# A nanobody against a Lachnospiraceae FHA domain

The site on this FHA domain-containing protein from Lachnospiraceae mixes aromatic side chains on its strands with acidic and basic groups nearby. A binder has to cover the nonpolar surface without leaving buried charges unpaired. The starting design was a 117-residue nanobody (VHH).

Target sequence: MEKNLNEWRCRAEVEIPPRKQSGFQEEILIREEILPLNKKNHWTGKAYVIRMRTDEKMEVKKSPFIIGKSADVDYTIQGNPAISRRHAYIAEENGIYFLKDLNSLNHTFVDGKSIQSQEKLEDGKFFYLADEKFQFRID

Starting nanobody: QVQLVESGGGLVQPGGSLRLSCAASRSISGAVEVGWYRQAPGKERESVASHDRDDGTDYADSVKGRFTISRDNAKNTVYLQMNSLKPEDTAVYYCTTFYFSDGEFSWGQGTQVTVSS

Predicted complex (target, then binder):
């Protein structure tokens, strides 16, 4: 993957020698955020995928629910060329959701590892298609 | 391949504090994610804290309010400030980074944290 302009800008700032005495934060305090989680006692039965970069929320209405950059999948991801046309899918069986990679070029990741078969999805679980972060939610 | 070297672990009494450091062999400002995992003996490895370029910071419920992830891009170093340590925090702590160009997460060798009287 080519480095984007944002990465280049951040890299340039990091390479400035630590002699900076201004308000530049040499130790960037990564903000604490409490991710919103569905309360366990709110059982709507509806599942969602949230694209973290855009906050776009898409209901999982099918099994399989296919995610990719093709116009004919169930959730089309625009603006990220690293995502395959048919990248991954979410499937549901008896109320249990699974994530499976569709032999994507740049892989699907959960918990710091590329998935090799399927991964169970629970409320609040994060995953990557290539370098794009998503969250699975059950309301 | 990025090299990650953790330091700052050790033995500490309950209620104590430690600051873990993770030095990266290349710029961390371009990483998609930086983070910390831990593994206690006989247990599965678990996420402790992470910072993602698009999502920001996330913490495991068991450490929320006690641990703080931070980084110094000029030093290519990621930190974990651990306060109010408990015996259940005893584990090997691993630094992680995710660069898209690598196609995988990179992991350090780990640093032992032991919380005991």
């Amino acid at each position: 993957m080519e480095k984007n302009l944002n990465e280049w800008r951040c890299r340039a700032e990091v390479e400035i020698p630590p002699r900076k005495q201004s308000g530049f934060q040499e130790e960037i305090l990564i903000r604490e955020e409490i991710l919103p989680l569905n309360k366990k006692n709110h059982w709507t039965g509806k599942a969602y995928v949230i694209r973290m970069r855009t906050d776009e929320k898409m209901e999982v209405k099918k099994s399989p629910f296919i995610i990719g950059k093709s116009a004919d999948v169930d959730y089309t991801i625009q603006g990220n060329p690293a995502i395959s046309r048919r990248h991954a899918y979410i499937a549901e069986e008896n109320g249990i959701y699974f994530l499976k990679d569709l032999n994507s070029l740049n892989h699907t990741f959960v918990d710091g590892k590329s998935i090799q078969s399927q991964e169970k999805l629970e409320d609040g679980k994060f995953f990557y298609l290539a370098d794009e972060k998503f969250q699975f939610r059950i309301d | 391949q990025v090299q990650l070297v953790e330091s700052g672990g050790g033995l500490v009494q309950p209620g104590g504090s430690l600051r873990l450091s993770c030095a990266a062999s290349r710029s961390i400002s371009g990483a998609v994610e930086v983070g910390w995992y831990r593994q206690a003996p006989g247990k599965e490895r678990e996420s402790v804290a992470s910072h993602d370029r698009d999502d920001g910071t996330d913490y495991a419920d068991s450490v929320k309010g006690r641990f703080t992830i931070s980084r110094d891009n000029a030093k290519n170093t990621v930190y974990l400030q651990m306060n109010s340590l408990k015996p259940e925090d005893t584990a090997v702590y691993y630094c992680t980074t995710f660069y898209f160009s690598d196609g995988e997460f990179s992991w350090g060798q780990g640093t032992q944290v032991t919380v005991s009287s």

All structures and outcomes here were computed, and no affinity was measured. Numbering runs sequentially along each chain rather than by an antibody scheme. Each substitution was made in the template, the best nanobody up to that point.

## V32I

The V32I variant, set against the template, was predicted to be a weaker binder. V32 in CDR1 lay against target Y128 and D131, and with isoleucine no reliable complex emerged. The extra carbon may have crowded a snug fit.

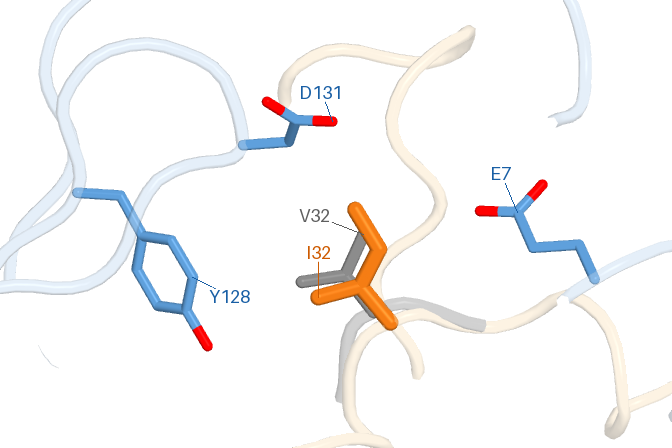
V32I on the template's pose near target Y128 and D131, with the old side chain gray, the new one orange and target residues blue. In every panel, a dashed line is a polar contact in that particular model; a bond that most other predictions lack is treated as absent in the text.

## S29G

With S29G engineered in, the nanobody was modelled as a looser partner. S29 in CDR1 had no lasting contact with the target, yet the glycine variant could not be placed reliably. Contacts do not explain this, though glycine may have loosened the loop.

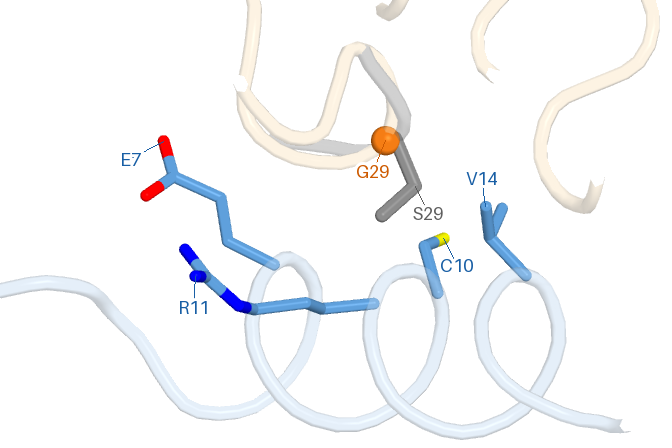
S29G on the template's pose near target E7, C10 and R11.

## S29Y

Carrying S29Y, the binder formed a weaker predicted interaction than the template, again with an uncertain placement. Since both removing and enlarging the side chain hurt, serine may help shape CDR1. The starting design remained the template.

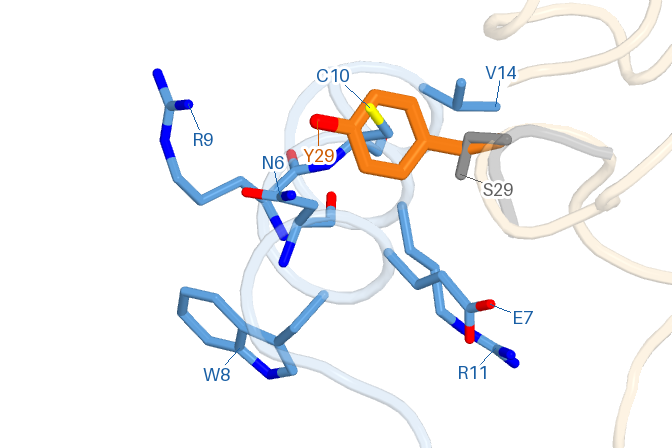
S29Y on the template's pose near target E7, W8 and R11.

## F100N

The F100N variant was a weaker binder in the prediction. F100 in CDR3 rested on target A82, N106 and D131, while asparagine gave no dependable pose. A small amide probably could not replace the ring's nonpolar surface, even among polar neighbors.

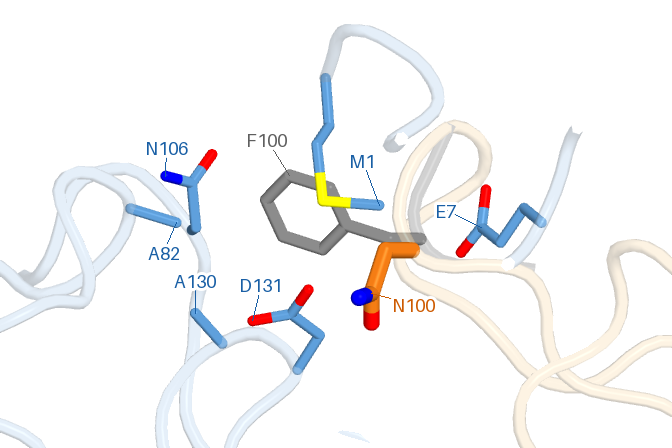
F100N on the template's pose near target A82, N106 and D131.

## F100L

With F100L, the target was predicted to find the nanobody a tighter partner. The pose shifted, and leucine kept the contacts with target N106 and D131 while exchanging A82 for A130. A smaller side chain that was still hydrophobic apparently seated better here. This variant became the template.

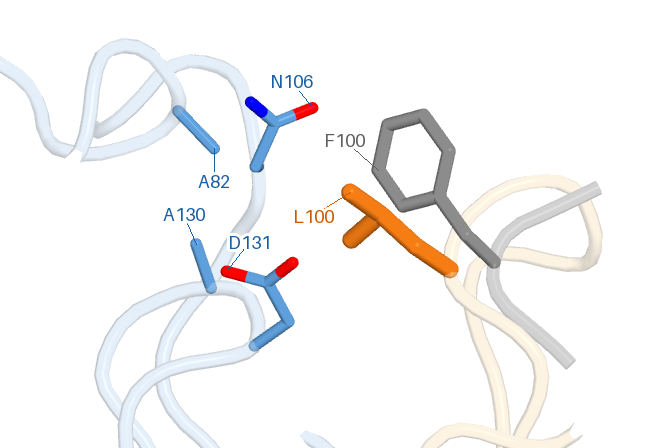
F100L near target N106, A130 and D131, with the earlier binder laid onto the new pose.

## L100W

Carrying L100W, the binder formed a far weaker modelled interaction. Leucine's fit against target N106, A130 and D131 gave way to an unresolved pose, suggesting that the indole was too bulky. Leucine stayed.

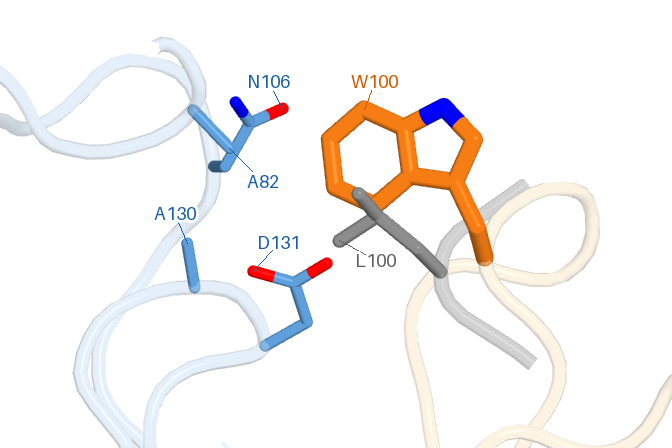
L100W on the template's pose near target N106, A130 and D131.

## T57A

The T57A variant was predicted to bind more strongly than the template. T57 in CDR2 had made no consistent contact. In a shifted pose, alanine packed against target I16 and formed backbone hydrogen bonds with target P17 and R19.

Elsewhere, binder H51 met target I16, binder D52 formed a salt bridge with target R19, and the binder's own framework R19 paired with target E13. Removing the branched side chain plausibly let this target loop approach the nanobody's backbone. T57A joined F100L in the template.

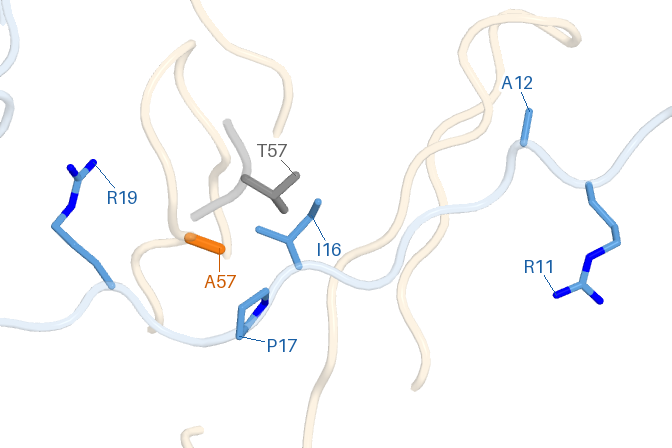
T57A beside target I16, P17 and R19.

## F105N

With F105N, the nanobody was computed to be a far looser partner. F105 in CDR3 covered target F109, G112 and Y128, and asparagine left no convincing complex. A short polar group was probably a poor match for this aromatic patch.

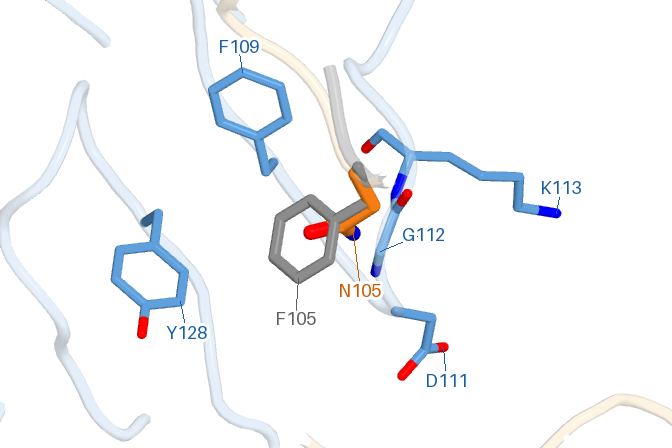
F105N on the template's pose near target F109, G112 and Y128.

## F98L

Carrying F98L, the binder formed a far weaker predicted interaction. F98, also in CDR3, pressed against target F109 and Y128, whereas the leucine variant had no trustworthy pose. Hydrophobicity alone seemed insufficient against these rings.

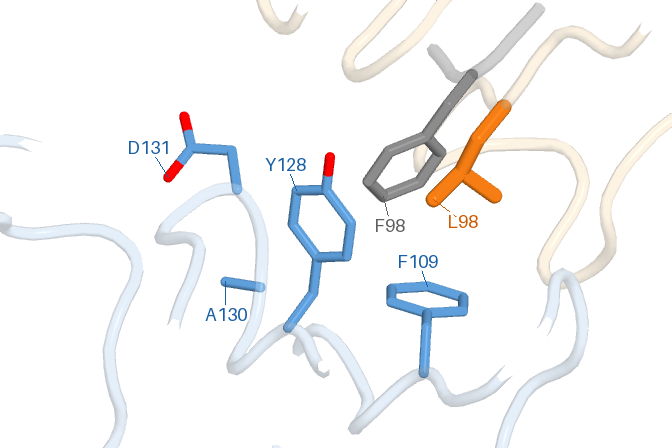
F98L beside target F109 and Y128.

## F98V

The F98V variant was modelled as a far weaker binder than the template, and its placement was uncertain. Valine is shorter still and probably could not span target F109 and Y128. F98 was kept.

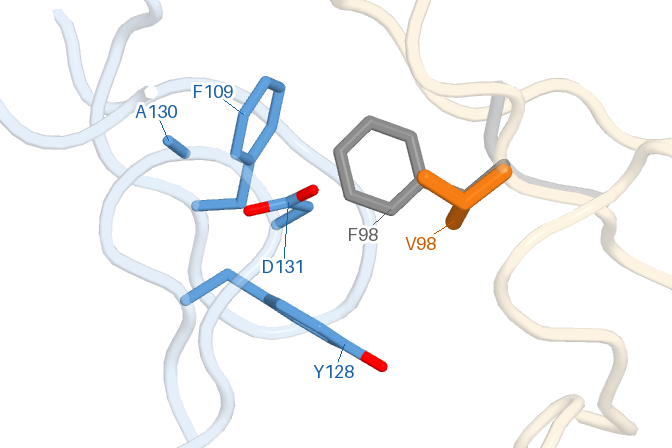
F98V on the template's pose near target F109 and Y128.

## G103S

With G103S, predicted binding was about the same. Glycine at this CDR3 position only grazed target H107 and F109, as did serine. The interface edge seemed to have room for a small side chain but no use for its hydroxyl, so the template kept glycine.

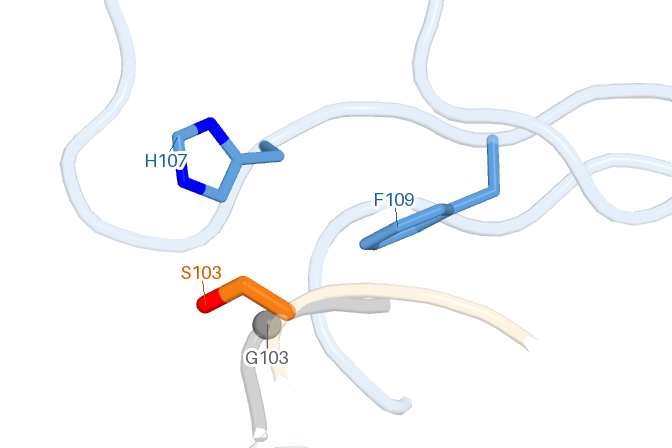
G103S beside target H107 and F109.

## F105L

Carrying F105L, the binder formed a far weaker computed interaction. No reliable arrangement replaced the ring's packing on target F109, G112 and Y128. As nonpolar leucine and polar asparagine both fared badly, the ring's size and flatness probably mattered. F105 stayed.

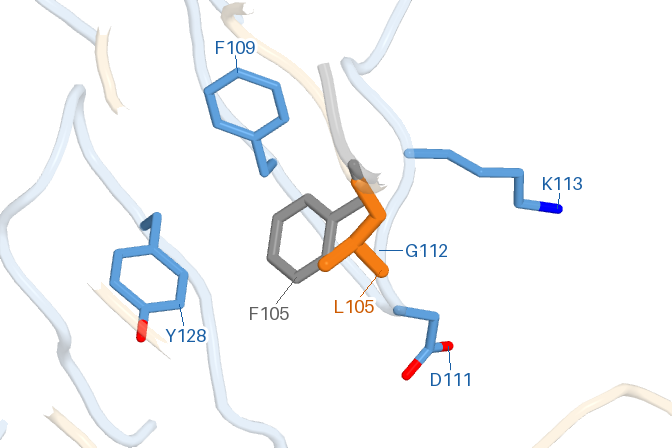
F105L on the template's pose near target F109, G112 and Y128.

## G56S

The G56S variant was predicted to be a weaker binder. G56 in CDR2 brushed target residues I16 through R19, but serine made no lasting contact and the pose moved. Binder R19 lost its salt bridge to target E13, binder H51 left target I16, and binder Y37 lost its hydrogen bond to the target G112 backbone.

Binder D61 gained a salt bridge to target R137, although that arginine also came near the positive binder K64. Glycine may allow a turn or close approach that serine hinders, and it was retained.

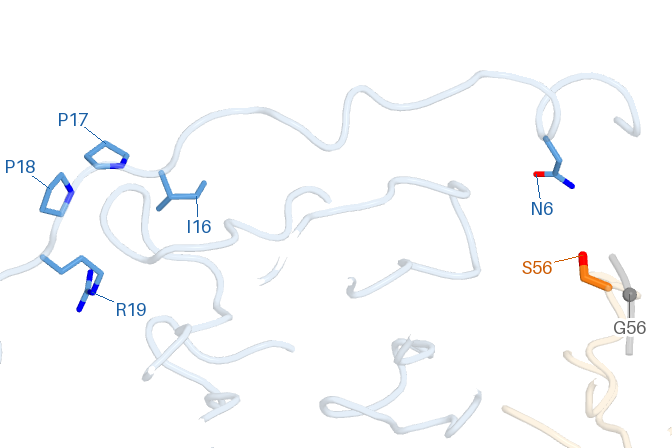
G56S beside target I16, P17, P18 and R19.

## D55V

With D55V, the nanobody was modelled as a tighter partner. D55 in CDR2 had only skimmed target R19, whereas valine packed against target R19, M52 and R53. Binder D52 regained a hydrogen bond to target Y128 and gave up its salt bridge to target R19, and binder S70 lost contact with target E13.

Two nearby arginines might seem to call for an acid, but their long carbon chains, together with methionine, probably offered valine a nonpolar surface. D55V was added to the template.

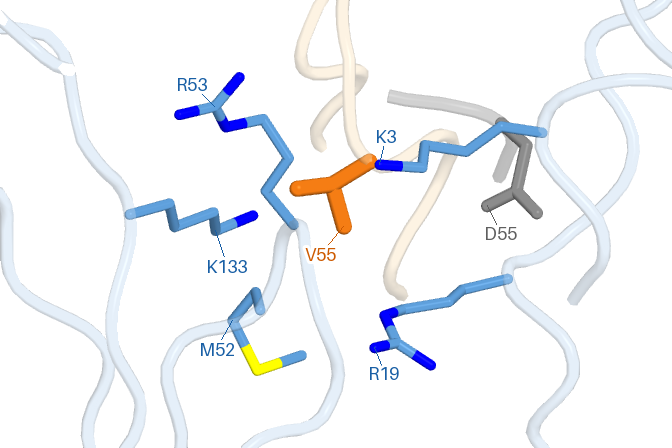
D55V near target R19, M52 and R53, with the earlier binder laid onto the new pose.

## D58Y

Carrying D58Y, the binder formed a predicted interaction that roughly matched the template's. D58 in CDR2 touched target R19 and F126, hydrogen bonded to Q21 and formed a salt bridge with K133. In a shifted pose, tyrosine kept only the F126 contact. Aromatic packing may have offset the lost polar bonds, and the template was unchanged.

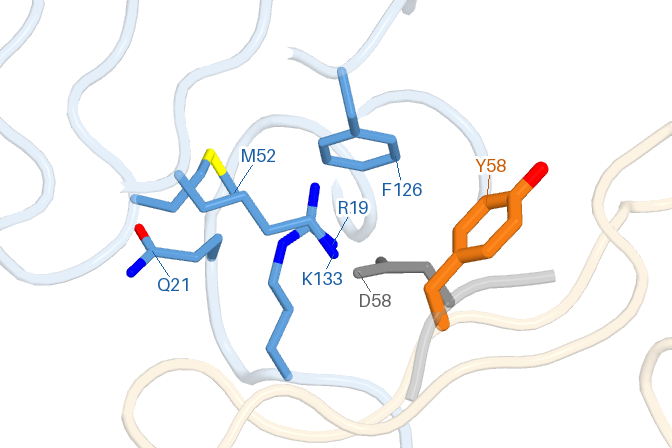
D58Y beside target Q21, F126 and K133.

## D58V

The D58V variant was an about equivalent binder in the prediction. Valine traded aspartate's polar bonds for packing on target M52, F126 and K133. Binder D61 paired with target R137, which also neared the like-charged binder K64, and binder Y37 lost its bond to target G112. The position seemed to accept either polar or nonpolar contacts, and D58 stayed.

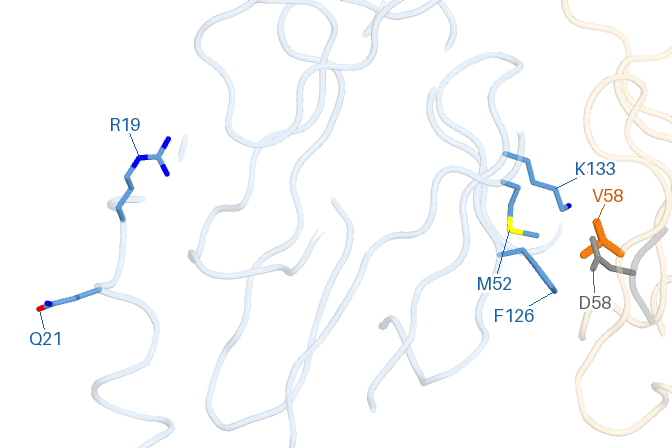
D58V beside target M52, F126 and K133.

## F98I

With F98I, the nanobody was expected to be a far looser partner. Like leucine and valine, isoleucine gave no credible complex in place of the ring's contacts with target F109 and Y128. This reinforced the inference that the position needs a broad aromatic face.

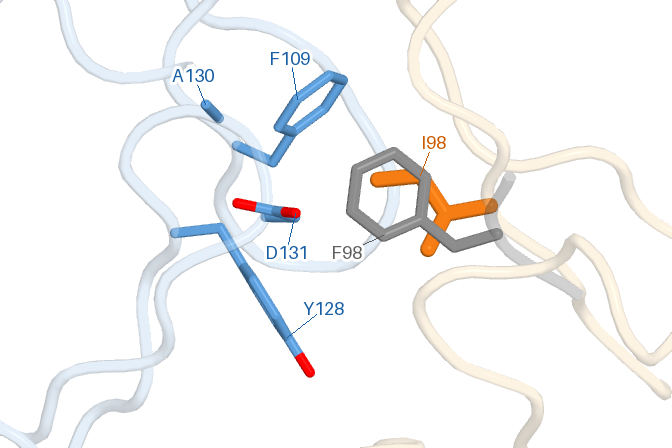
F98I on the template's pose near target F109 and Y128.

## H51Y

Carrying H51Y, the binder roughly matched the template in predicted strength. H51 in CDR2 lay against target I16, while tyrosine found no steady partner. The pose shifted, costing binder T68 its contact with target E15 and binder I69 its backbone hydrogen bond to target I16. The contacts do not explain why these losses cost so little. Histidine was kept.

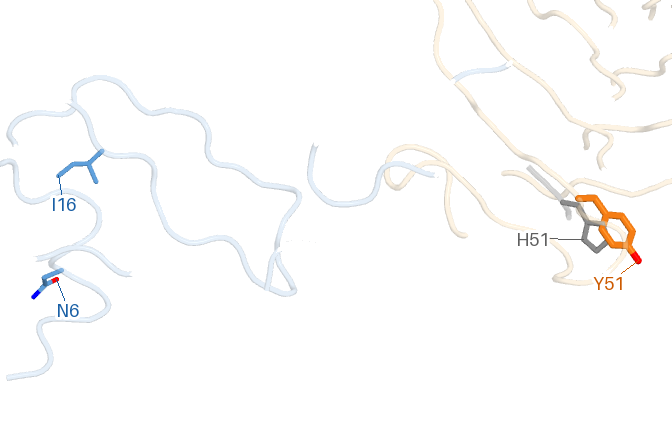
H51Y beside target N6 and I16.

## What this target wants from a binder

The best design overall was F100L+T57A+D55V, with a confidently modelled interface and predicted binding far stronger than that of the starting nanobody.

Final nanobody: QVQLVESGGGLVQPGGSLRLSCAASRSISGAVEVGWYRQAPGKERESVASHDRDVGADYADSVKGRFTISRDNAKNTVYLQMNSLKPEDTAVYYCTTFYLSDGEFSWGQGTQVTVSS

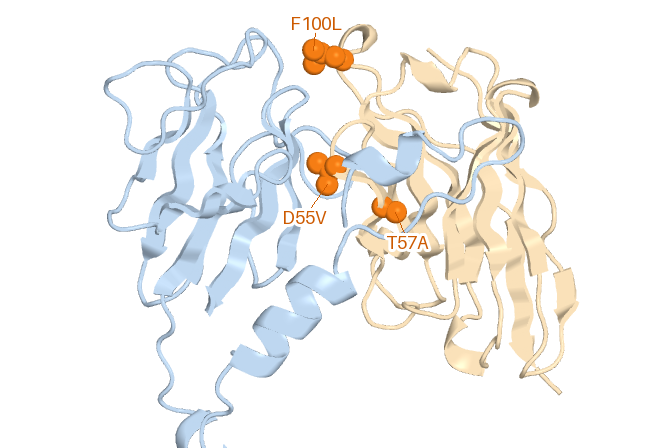
The final complex, with the target pale blue, the binder pale orange and side chains that differ from the start as orange spheres.

The predictions favor phenylalanine at binder positions 98 and 105, covering target F109 and Y128. They favor a medium-sized hydrophobe, leucine, at 100 against target N106, A130 and D131, and keeping V32 and S29 in CDR1.

In CDR2 they favor valine at 55 against target R19, M52 and R53, glycine at 56 and alanine at 57. A57 was not among the final model's steady contacts, so its value may lie in letting the neighboring framework reach target A12 through I16. There, binder I69 and R71 formed backbone hydrogen bonds and binder R19 paired with target E13. Binder E33 and D52 bonded to target Y128, E33 also paired with target K133, and binder R53 paired with target D131, although none of these binder residues was varied.

Binder positions 51, 58 and 103 tolerated the substitutions tried without gain. The predictions argue against aliphatic residues at 98, leucine or asparagine at 105, tryptophan or asparagine at 100, added bulk at 32 or 56, and glycine or tyrosine at 29.